Design review: a minibinder for a Streptomyces YceI-like protein

The target is a lipid/polyisoprenoid-binding YceI-like domain-containing protein from Streptomyces.

Target sequence: MAVFGNTVEFKPGTGTYTIDPAQSTVRFRIRNFFGLAVVRGTFAVSGGELVVGDPAESSTVEAVVSAASIDTGNEKRDAHVREAGFLDVATHTEMHFRGERVEAGDGAYLVHGRLTVRGISKPAALTLDAVSGDERRLVCHAVTTVDRYAFGVTKGKGSMGRHLTLDLDVVAERR

Starting binder sequence: MRELTPEERKELEADMALLGIDPAQFSEPALVYLYDAIKRAINGEIDSDDEETEAEFREKLAQ

Computed backbone of the complex, before any changes:
């Protein structure tokens, strides 16, 4: 699998790997005020599974992220993001990605799937640009861009950017 | 040349303060450009992270 062995040096073993929440992180950044400010933050990963298949294109992933875990380093901002006008975490406690198909791309792999935010599910793709590990463990890095308006997160149009860039660092242990 | 009204300036400067941005570092034309861009974004004419608009604004800041 070229994504999980983007070089021929590492090829993850087939099987099911459980995501380790303590070692996994979703990092995001959003450009505000036409680039005058960049807000950075994180979400905690709640769990999930990676199933490494053969061929690797048959691999799947399921990841669950705590919506309430938003952390931008500013408590007032984080409280606002949790409110009904943003993530509405009281109603939608988790965000979910289900990766259904892996496709080889130019120098990277695309994990095609669906992202659910605020109960709204949309097609999404992650660019998987690093995979390492050993017989028992996978360490992955993926990048994506999310259009928050597609998920009904539309407040702050004048000052907050529409698109978030996400960096996903996932550690998973063989089941 | 357009100048911000007192009301527009108060609105813009309050938003800039929330982000730790000092309006005194900008020329009046740059502040007007930013204010107008924000209003266009609120109206859905552009996105506040529009790359072309960001590039144009960076050029104005360099003046």
């Amino acid at each position: 699998m070229a994504v999980f062995g983007n070089t021929v040096e590492f090829k993850p073993g087939t099987g099911t790997y459980t995501i380790d929440p303590a070692q996994s992180t979703v990092r995001f950044r959003i450009r505000n005020f036409f680039g005058l400010a960049v807000v950075r933050g994180t979400f905690a990963v709640s769990g999930g599974e990676l199933v490494v298949g053969d061929p690797a294109e048959s691999s799947t992933v399921e990841a669950v992220v705590s919506a309430a875990s938003i952390d931008t380093g500013n408590e007032k901002r984080d409280a606002h993001v949790r409110e009904a006008g943003f993530l509405d975490v009281a109603t939608h406690t988790e965000m979910h990605f289900r990766g259904e198909r892996v496709e080889a791309g130019d120098g990277a792999y695309l994990v095609h799937g669906r992202l659910t935010v605020r109960g709204i599910s949309k097609p999404a793709a992650l660019t998987l640009d690093a995979v390492s590990g050993d017989e028992r463990r996978l360490v992955c890095h993926a990048v994506t861009t999310v259009d928050r308006y597609a998920f009904g997160v539309t407040k702050g149009k004048g000052s907050m950017g529409r698109h978030l860039t996400l960096d996903l660092d996932v550690v998973a242990e063989r089941r | 040349m357009r100048e911000l009204t007192p009301e527009e300036r108060k609105e813009l400067e309050a938003d800039m303060a929330l982000l730790g941005i000092d309006p005194a570092q900008f020329s009046e034309p740059a502040l007007v450009y930013l204010y107008d861009a924000i209003k266009r974004a609120i109206n859905g004419e552009i996105d506040s992270d529009d790359e072309e608009t960001e590039a144009e604004f960076r050029e104005k800041l360099a003046q």

All structures and binding effects described here are computed estimates, and none has been tested by experiment.

The first step makes Leu19→Arg and Ser48→Lys in the binder, and the design ranks far lower. Leu19, in the first helix, lies against target Phe33 and Ala37. Ser48, in a loop, hydrogen-bonds to the target backbone at Phe34, Lys157, Met160 and Gly161. The variant cannot be placed reliably on the target. Either long, charged side chain could be responsible, since one replaces a hydrophobic contact and the other a closely fitted serine.

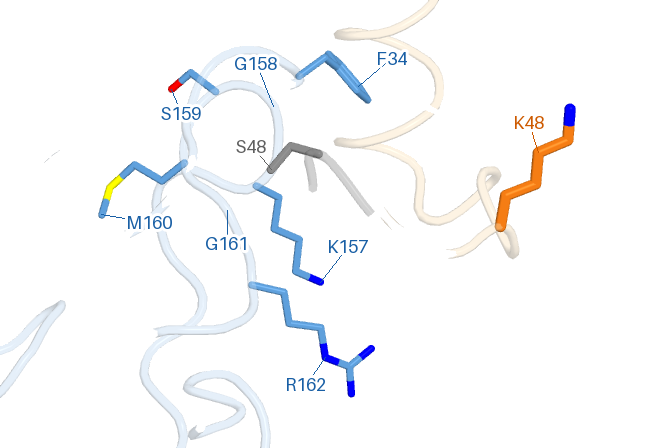
Ser48→Lys, with the variant laid onto the earlier pose near target Phe34 and Lys157 to Arg162; the old side chain is gray, the new one orange and the target blue. The close-ups each come from a single predicted structure, whose polar contacts are dashed; only those that persist from model to model count as bonds in the text.

Leu19→Met with Glu54→Met leaves predicted affinity about the same, so the starting design remains the incumbent. Met19 keeps the contact with target Phe33 and trades Ala37 for Asn32. In the third helix, Met54 still touches target Arg31 and Phe34 but cannot form the glutamate's salt bridge to Arg31. That charge pair may be dispensable, or its loss may be offset.

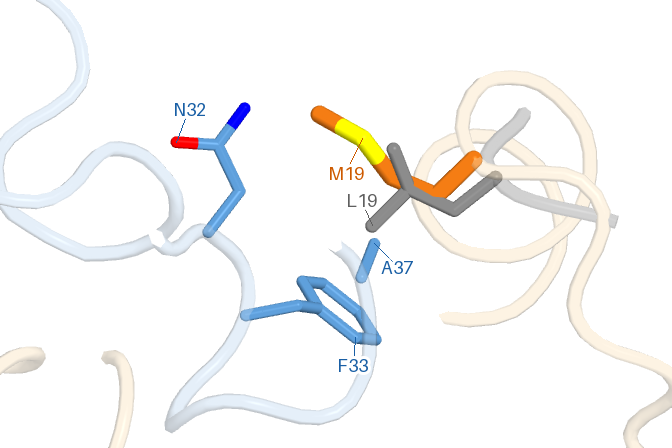
Leu19→Met beside target Asn32, Phe33 and Ala37.

With Leu12→Ala and Ser48→Ile, the binder is predicted to bind far more weakly, and its pose becomes uncertain. Leu12 only grazes target Phe33, while a branched isoleucine at 48 cannot supply the serine's side-chain hydrogen bonds. Both replacements of Ser48 accompany a lost pose, which suggests a need for something small and polar, although neither is tested alone.

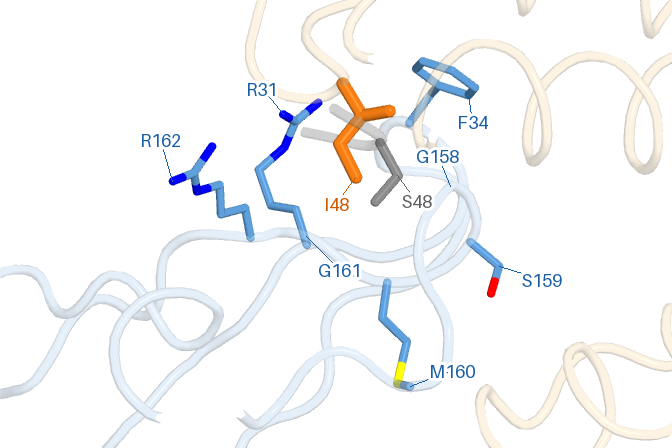
Ser48→Ile among target Arg31, Phe34 and Gly158 to Arg162.

Asp49→Pro with Glu54→Gly ranks lower. Asp49, in the loop, hydrogen-bonds to target Arg31, Arg162 and His163, whereas proline only rests against Phe34. Gly54 gives up the Arg31 salt bridge and most of the contact with Phe34. The lost polar bonds are a plausible cause, and glycine may also loosen the helix.

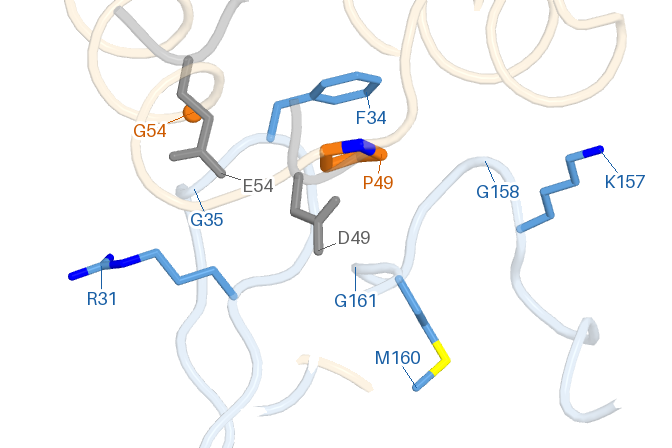
Asp49→Pro and Glu54→Gly near target Arg31, Phe34, Gly35 and Gly161.

Predicted affinity is essentially unchanged by Ala37→Met and Glu54→Gln, and the incumbent stays. Binder position 37, in the second helix, touches target Phe34 as either alanine or methionine, so the added length finds no new partner. Gln54 also stays against Phe34 but loses the salt bridge, again suggesting that this charge is not essential.

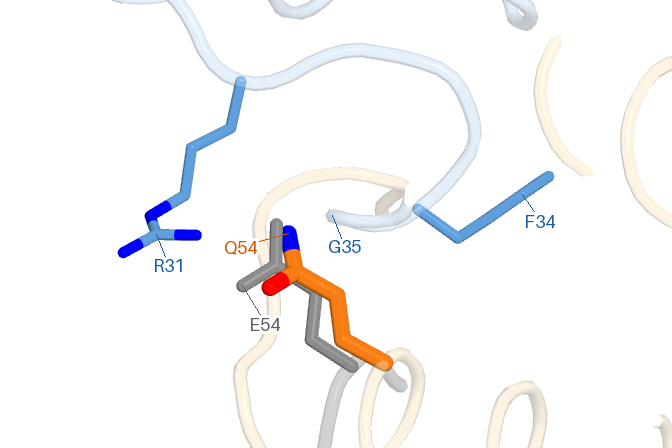
Glu54→Gln beside target Arg31, Phe34 and Gly35.

The next step, Ile21→Ala with Thr53→Asp, ranks higher and becomes the incumbent. Loop residue 21 exchanges target Leu36 for Phe33, while position 53 in the third helix lets go of Phe34. Binder Leu18 now meets target Arg77 and His80, with a backbone hydrogen bond to Arg77. The smaller residue at 21 may let the first helix settle differently, but the two mutations cannot be separated.

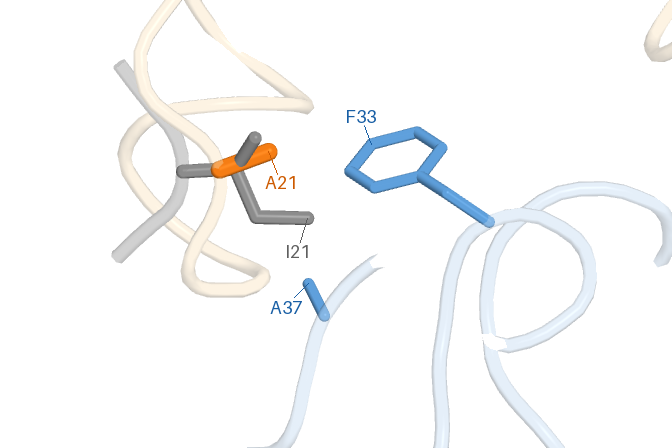
Ile21→Ala near target Phe33 and Ala37, with the old binder laid onto the new pose.

Leu19→Pro and Glu54→Ile give a far lower predicted affinity. In the incumbent, Leu19 makes a backbone hydrogen bond to target Asn32 and contacts Phe33, Ser159 and Met160. Proline, which has no amide hydrogen, loses that bond and retains only Phe33 of those partners, though it takes over the Arg77 backbone bond from binder Leu18. Ile54 keeps Phe34 without the salt bridge. Since earlier designs tolerate losing that bridge, proline is the likelier cause.

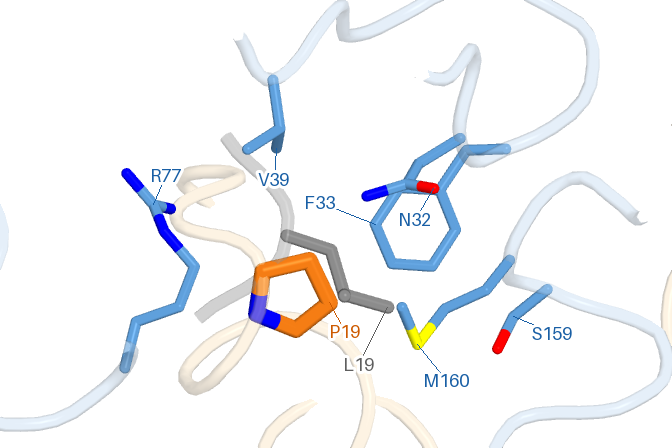
Leu19→Pro among target Asn32, Phe33, Arg77, Ser159 and Met160.

Ala17→Gly with Ala41→Val ranks level with the incumbent and is not kept. Position 17 only brushes target Asn74 and Arg77 in either form. Val41, in the second helix, makes firmer contact with target Phe34, Lys157 and Gly158, yet the pair yields no net gain.

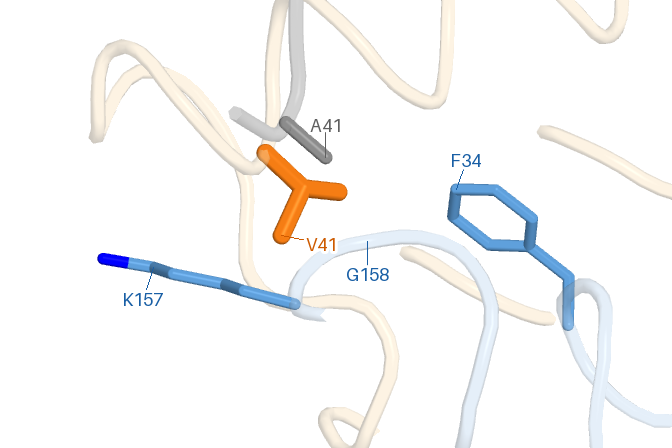
Ala41→Val beside target Phe34, Lys157 and Gly158.

With Leu19→Trp alone, the binder is predicted to bind more tightly, and this design becomes the incumbent. Tryptophan keeps the backbone bond to target Asn32 and the contacts with Phe33 and Met160, and it extends to Arg77, Val81 and Phe86. Its broad ring appears to fill a largely hydrophobic recess that leucine and methionine do not span. Binder Asp15 also gains contact with target Phe33 and a hydrogen bond to Ser159.

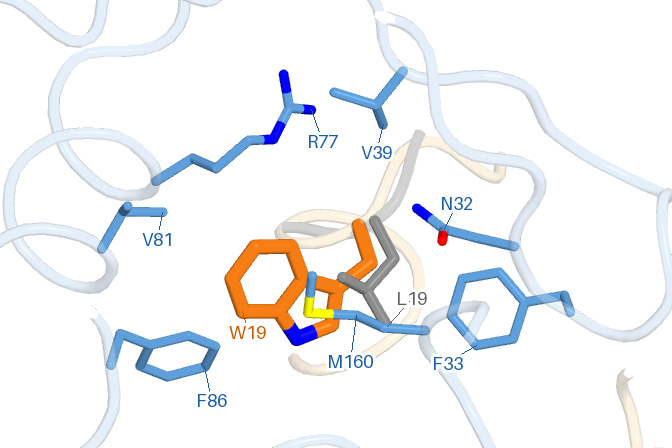
Leu19→Trp among target Asn32, Phe33, Arg77, Val81, Phe86 and Met160.

Leu34→Phe together with Asp49→Glu ranks lower. Binder Leu34, in the second helix, touches both target Phe33 and Phe34, while its replacement keeps Phe33 and shifts to Leu36. Glu49 adds hydrogen bonds to target His163. Binder Arg58 also comes near the like-charged target Arg31. The altered packing or the repulsion may outweigh the new bonds, but this step cannot tell.

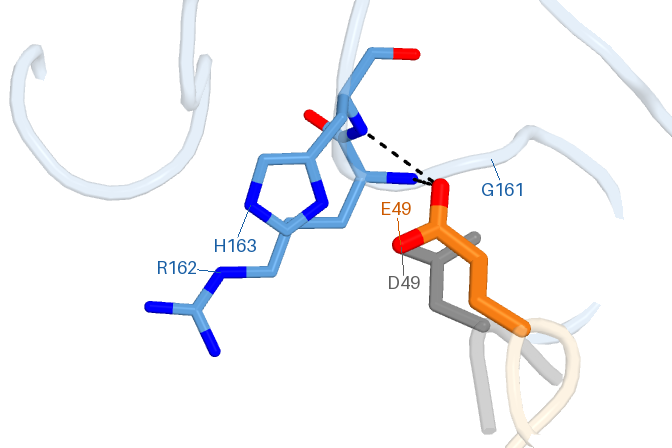
Asp49→Glu beside target Gly161, Arg162 and His163.

Predicted affinity is higher with Ala37→Gly and Ile42→Val, and both pass into the incumbent. These second-helix mutations add no contacts of their own: Gly37 retains only a faint touch with target Phe34, and position 42 still just grazes Lys157. Binder Arg58, though close to target Arg31, now hydrogen-bonds to the Phe34 backbone instead of Gly35 and lies against Leu36. A small resettling of the helices may explain the gain.

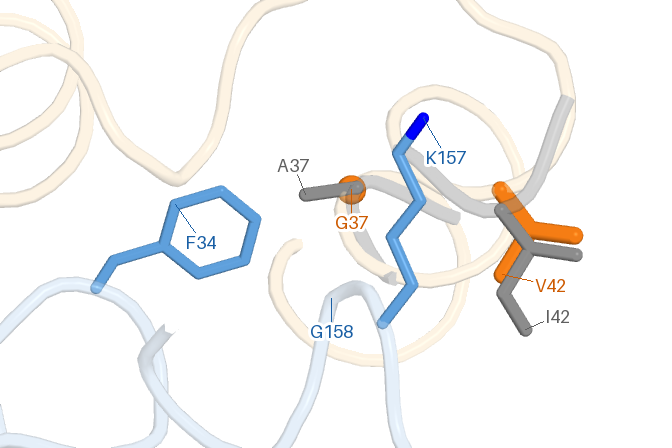
Ala37→Gly and Ile42→Val near target Phe34, Lys157 and Gly158.

Gly37→Ala with Glu56→Phe is predicted to bind more weakly. Alanine restores the contact with target Phe34, but binder Arg58 loses Leu36, which binder Leu61 now touches. Position 56, in the third helix, has no lasting contact with the target in either form, so its new aromatic ring gains nothing visible.

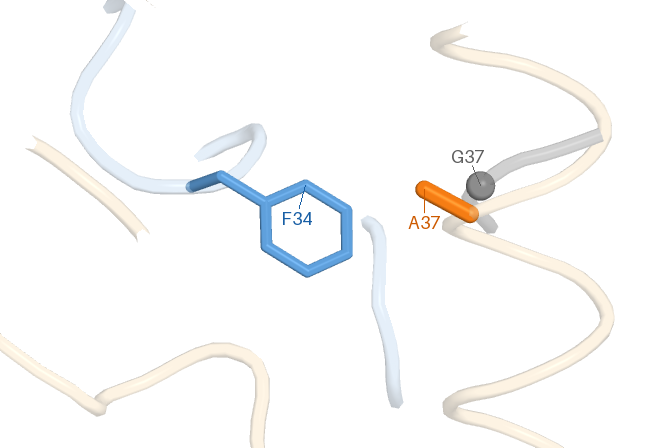
Gly37→Ala beside target Phe34.

Asp49→Glu, this time alone, ranks lower. The longer side chain keeps the bond to the target Arg162 backbone and adds contacts with Gly161 and His163, including hydrogen bonds to the latter. Meanwhile binder Arg58 loses its hold on target Phe34 and Leu36. The extra reach may come at the cost of fit elsewhere, and this mutation could also account for the earlier decline alongside Leu34→Phe.

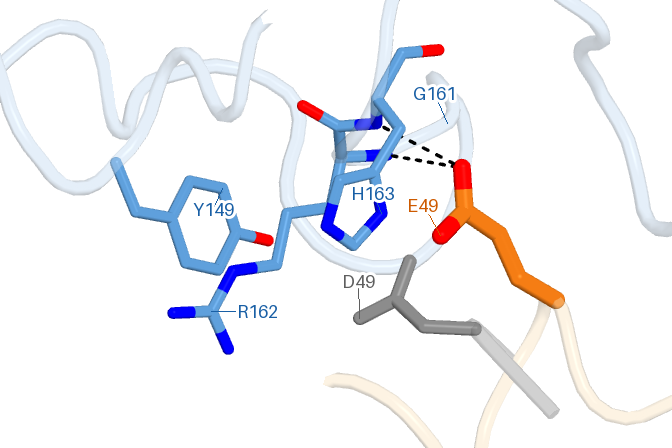
Asp49→Glu near target Tyr149, Gly161, Arg162 and His163.

Gly37→Ala paired with Glu51→Asp gives a lower predicted affinity. Ala37 again meets target Phe34, and third-helix position 51 stays clear of the target. Both returns to alanine have partners outside the interface, which points to a preference for glycine in this design. The contacts do not explain it, and simple crowding is doubtful because methionine was tolerated here earlier.

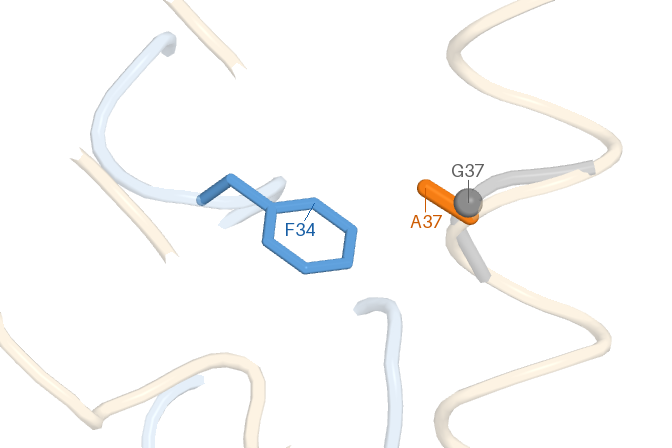
Gly37→Ala next to target Phe34.

Ile38→Pro with Phe57→Leu ranks far lower. Ile38 sits against target Phe33 and Gly158, whereas proline only skims Lys157 and Ser159 and probably distorts the second helix. Leu57, in the third helix, keeps target Phe34 and adds Leu36. The proline is therefore the stronger suspect, although the smaller residue at 57 may contribute.

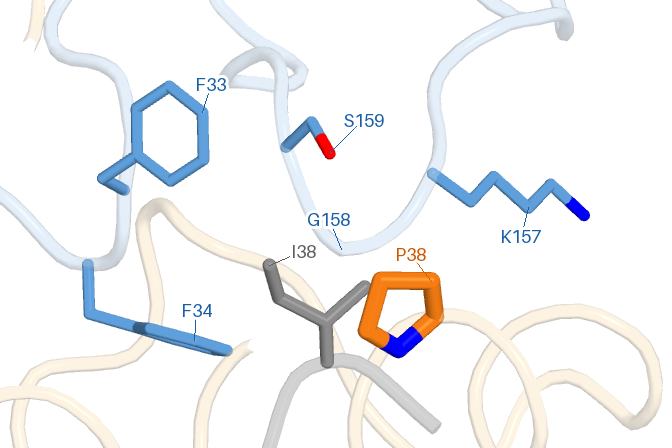
Ile38→Pro among target Phe33, Phe34 and Lys157 to Ser159.

Asp53→Val makes no real difference to predicted affinity, so the incumbent stands. Valine touches target Phe34, which the aspartate does not, but binder Arg58 loses its Phe34 backbone bond and its Leu36 contact. The gain and the losses may cancel.

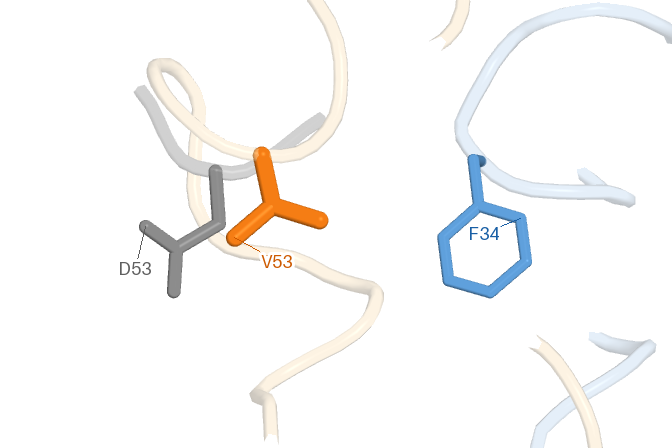
Asp53→Val beside target Phe34.

After Ile38→Val, the binder is predicted to bind more weakly. Valine has the same target partners, Phe33 and Gly158, so the contacts alone do not explain the drop. Being one carbon smaller, it may fill the space less completely, and its poorer helix propensity could add to the cost.

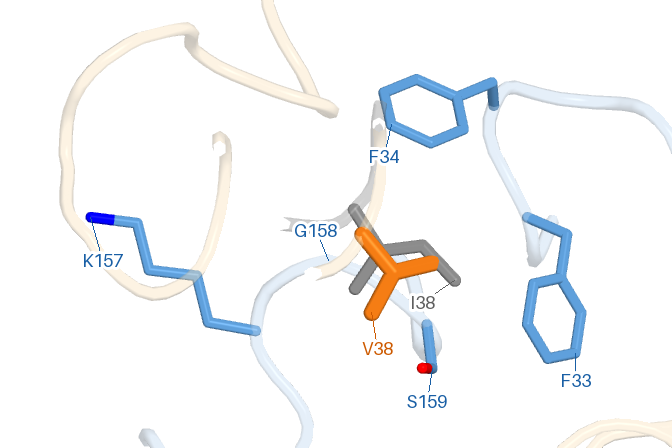
Ile38→Val among target Phe33, Phe34 and Lys157 to Ser159.

Ala21→Ser with Leu34→Val ranks far lower. Ser21 stays against target Phe33, bringing a hydroxyl to a hydrophobic surface. Binder Val34 keeps target Phe33 but trades Phe34 for Leu36, as phenylalanine did at this position, and binder Arg58 loses Phe34 and Leu36. Either mutation could be responsible.

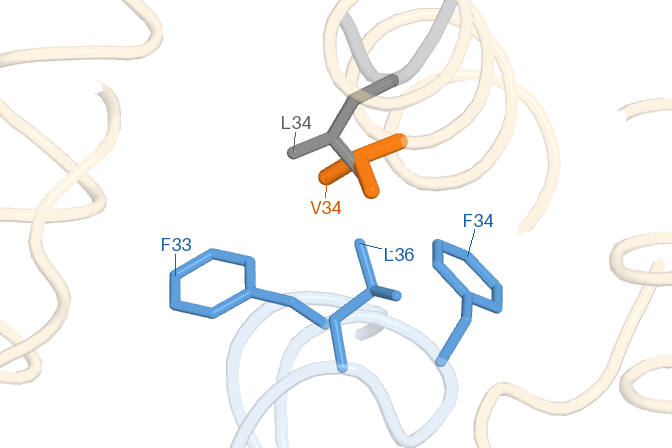
Leu34→Val beside target Phe33, Phe34 and Leu36.

The best design overall carries Leu19→Trp, Ile21→Ala, Ala37→Gly, Ile42→Val and Thr53→Asp. It ranks far higher than the start, and its interface is predicted with confidence.

Final binder sequence: MRELTPEERKELEADMALWGADPAQFSEPALVYLYDGIKRAVNGEIDSDDEEDEAEFREKLAQ

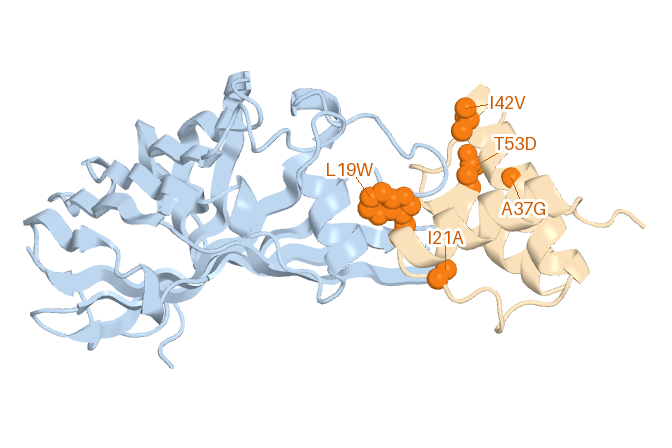
The final complex, with the target pale blue, the binder pale orange and the side chains that differ from the start as orange spheres.

The predictions favor a binder that encloses the target's Phe33 and Phe34 with mostly hydrophobic side chains. Binder Met16, Ala21, Leu34 and Ile38 gather around Phe33, while Leu34, Ile46 and Phe57 meet Phe34. The best-supported choices are tryptophan at binder position 19, reaching target Arg77, His80, Val81, Phe86 and Met160, and isoleucine over valine at 38. Alanine at 21, leucine at 34 and glycine at 37 are also favored, though only on the evidence of paired mutations.

Beside target Gly161 and Arg162, the models prefer short polar residues on the binder: aspartate over glutamate at 49, and probably serine at 48. Binder position 53 accepts aspartate or valine, and the salt bridge from Glu54 to target Arg31 appears optional. The predictions argue against bulky residues at 48 and prolines at 19, 38 or 49, and they give no reason to add a contact if it disturbs the fit around the target's two phenylalanines.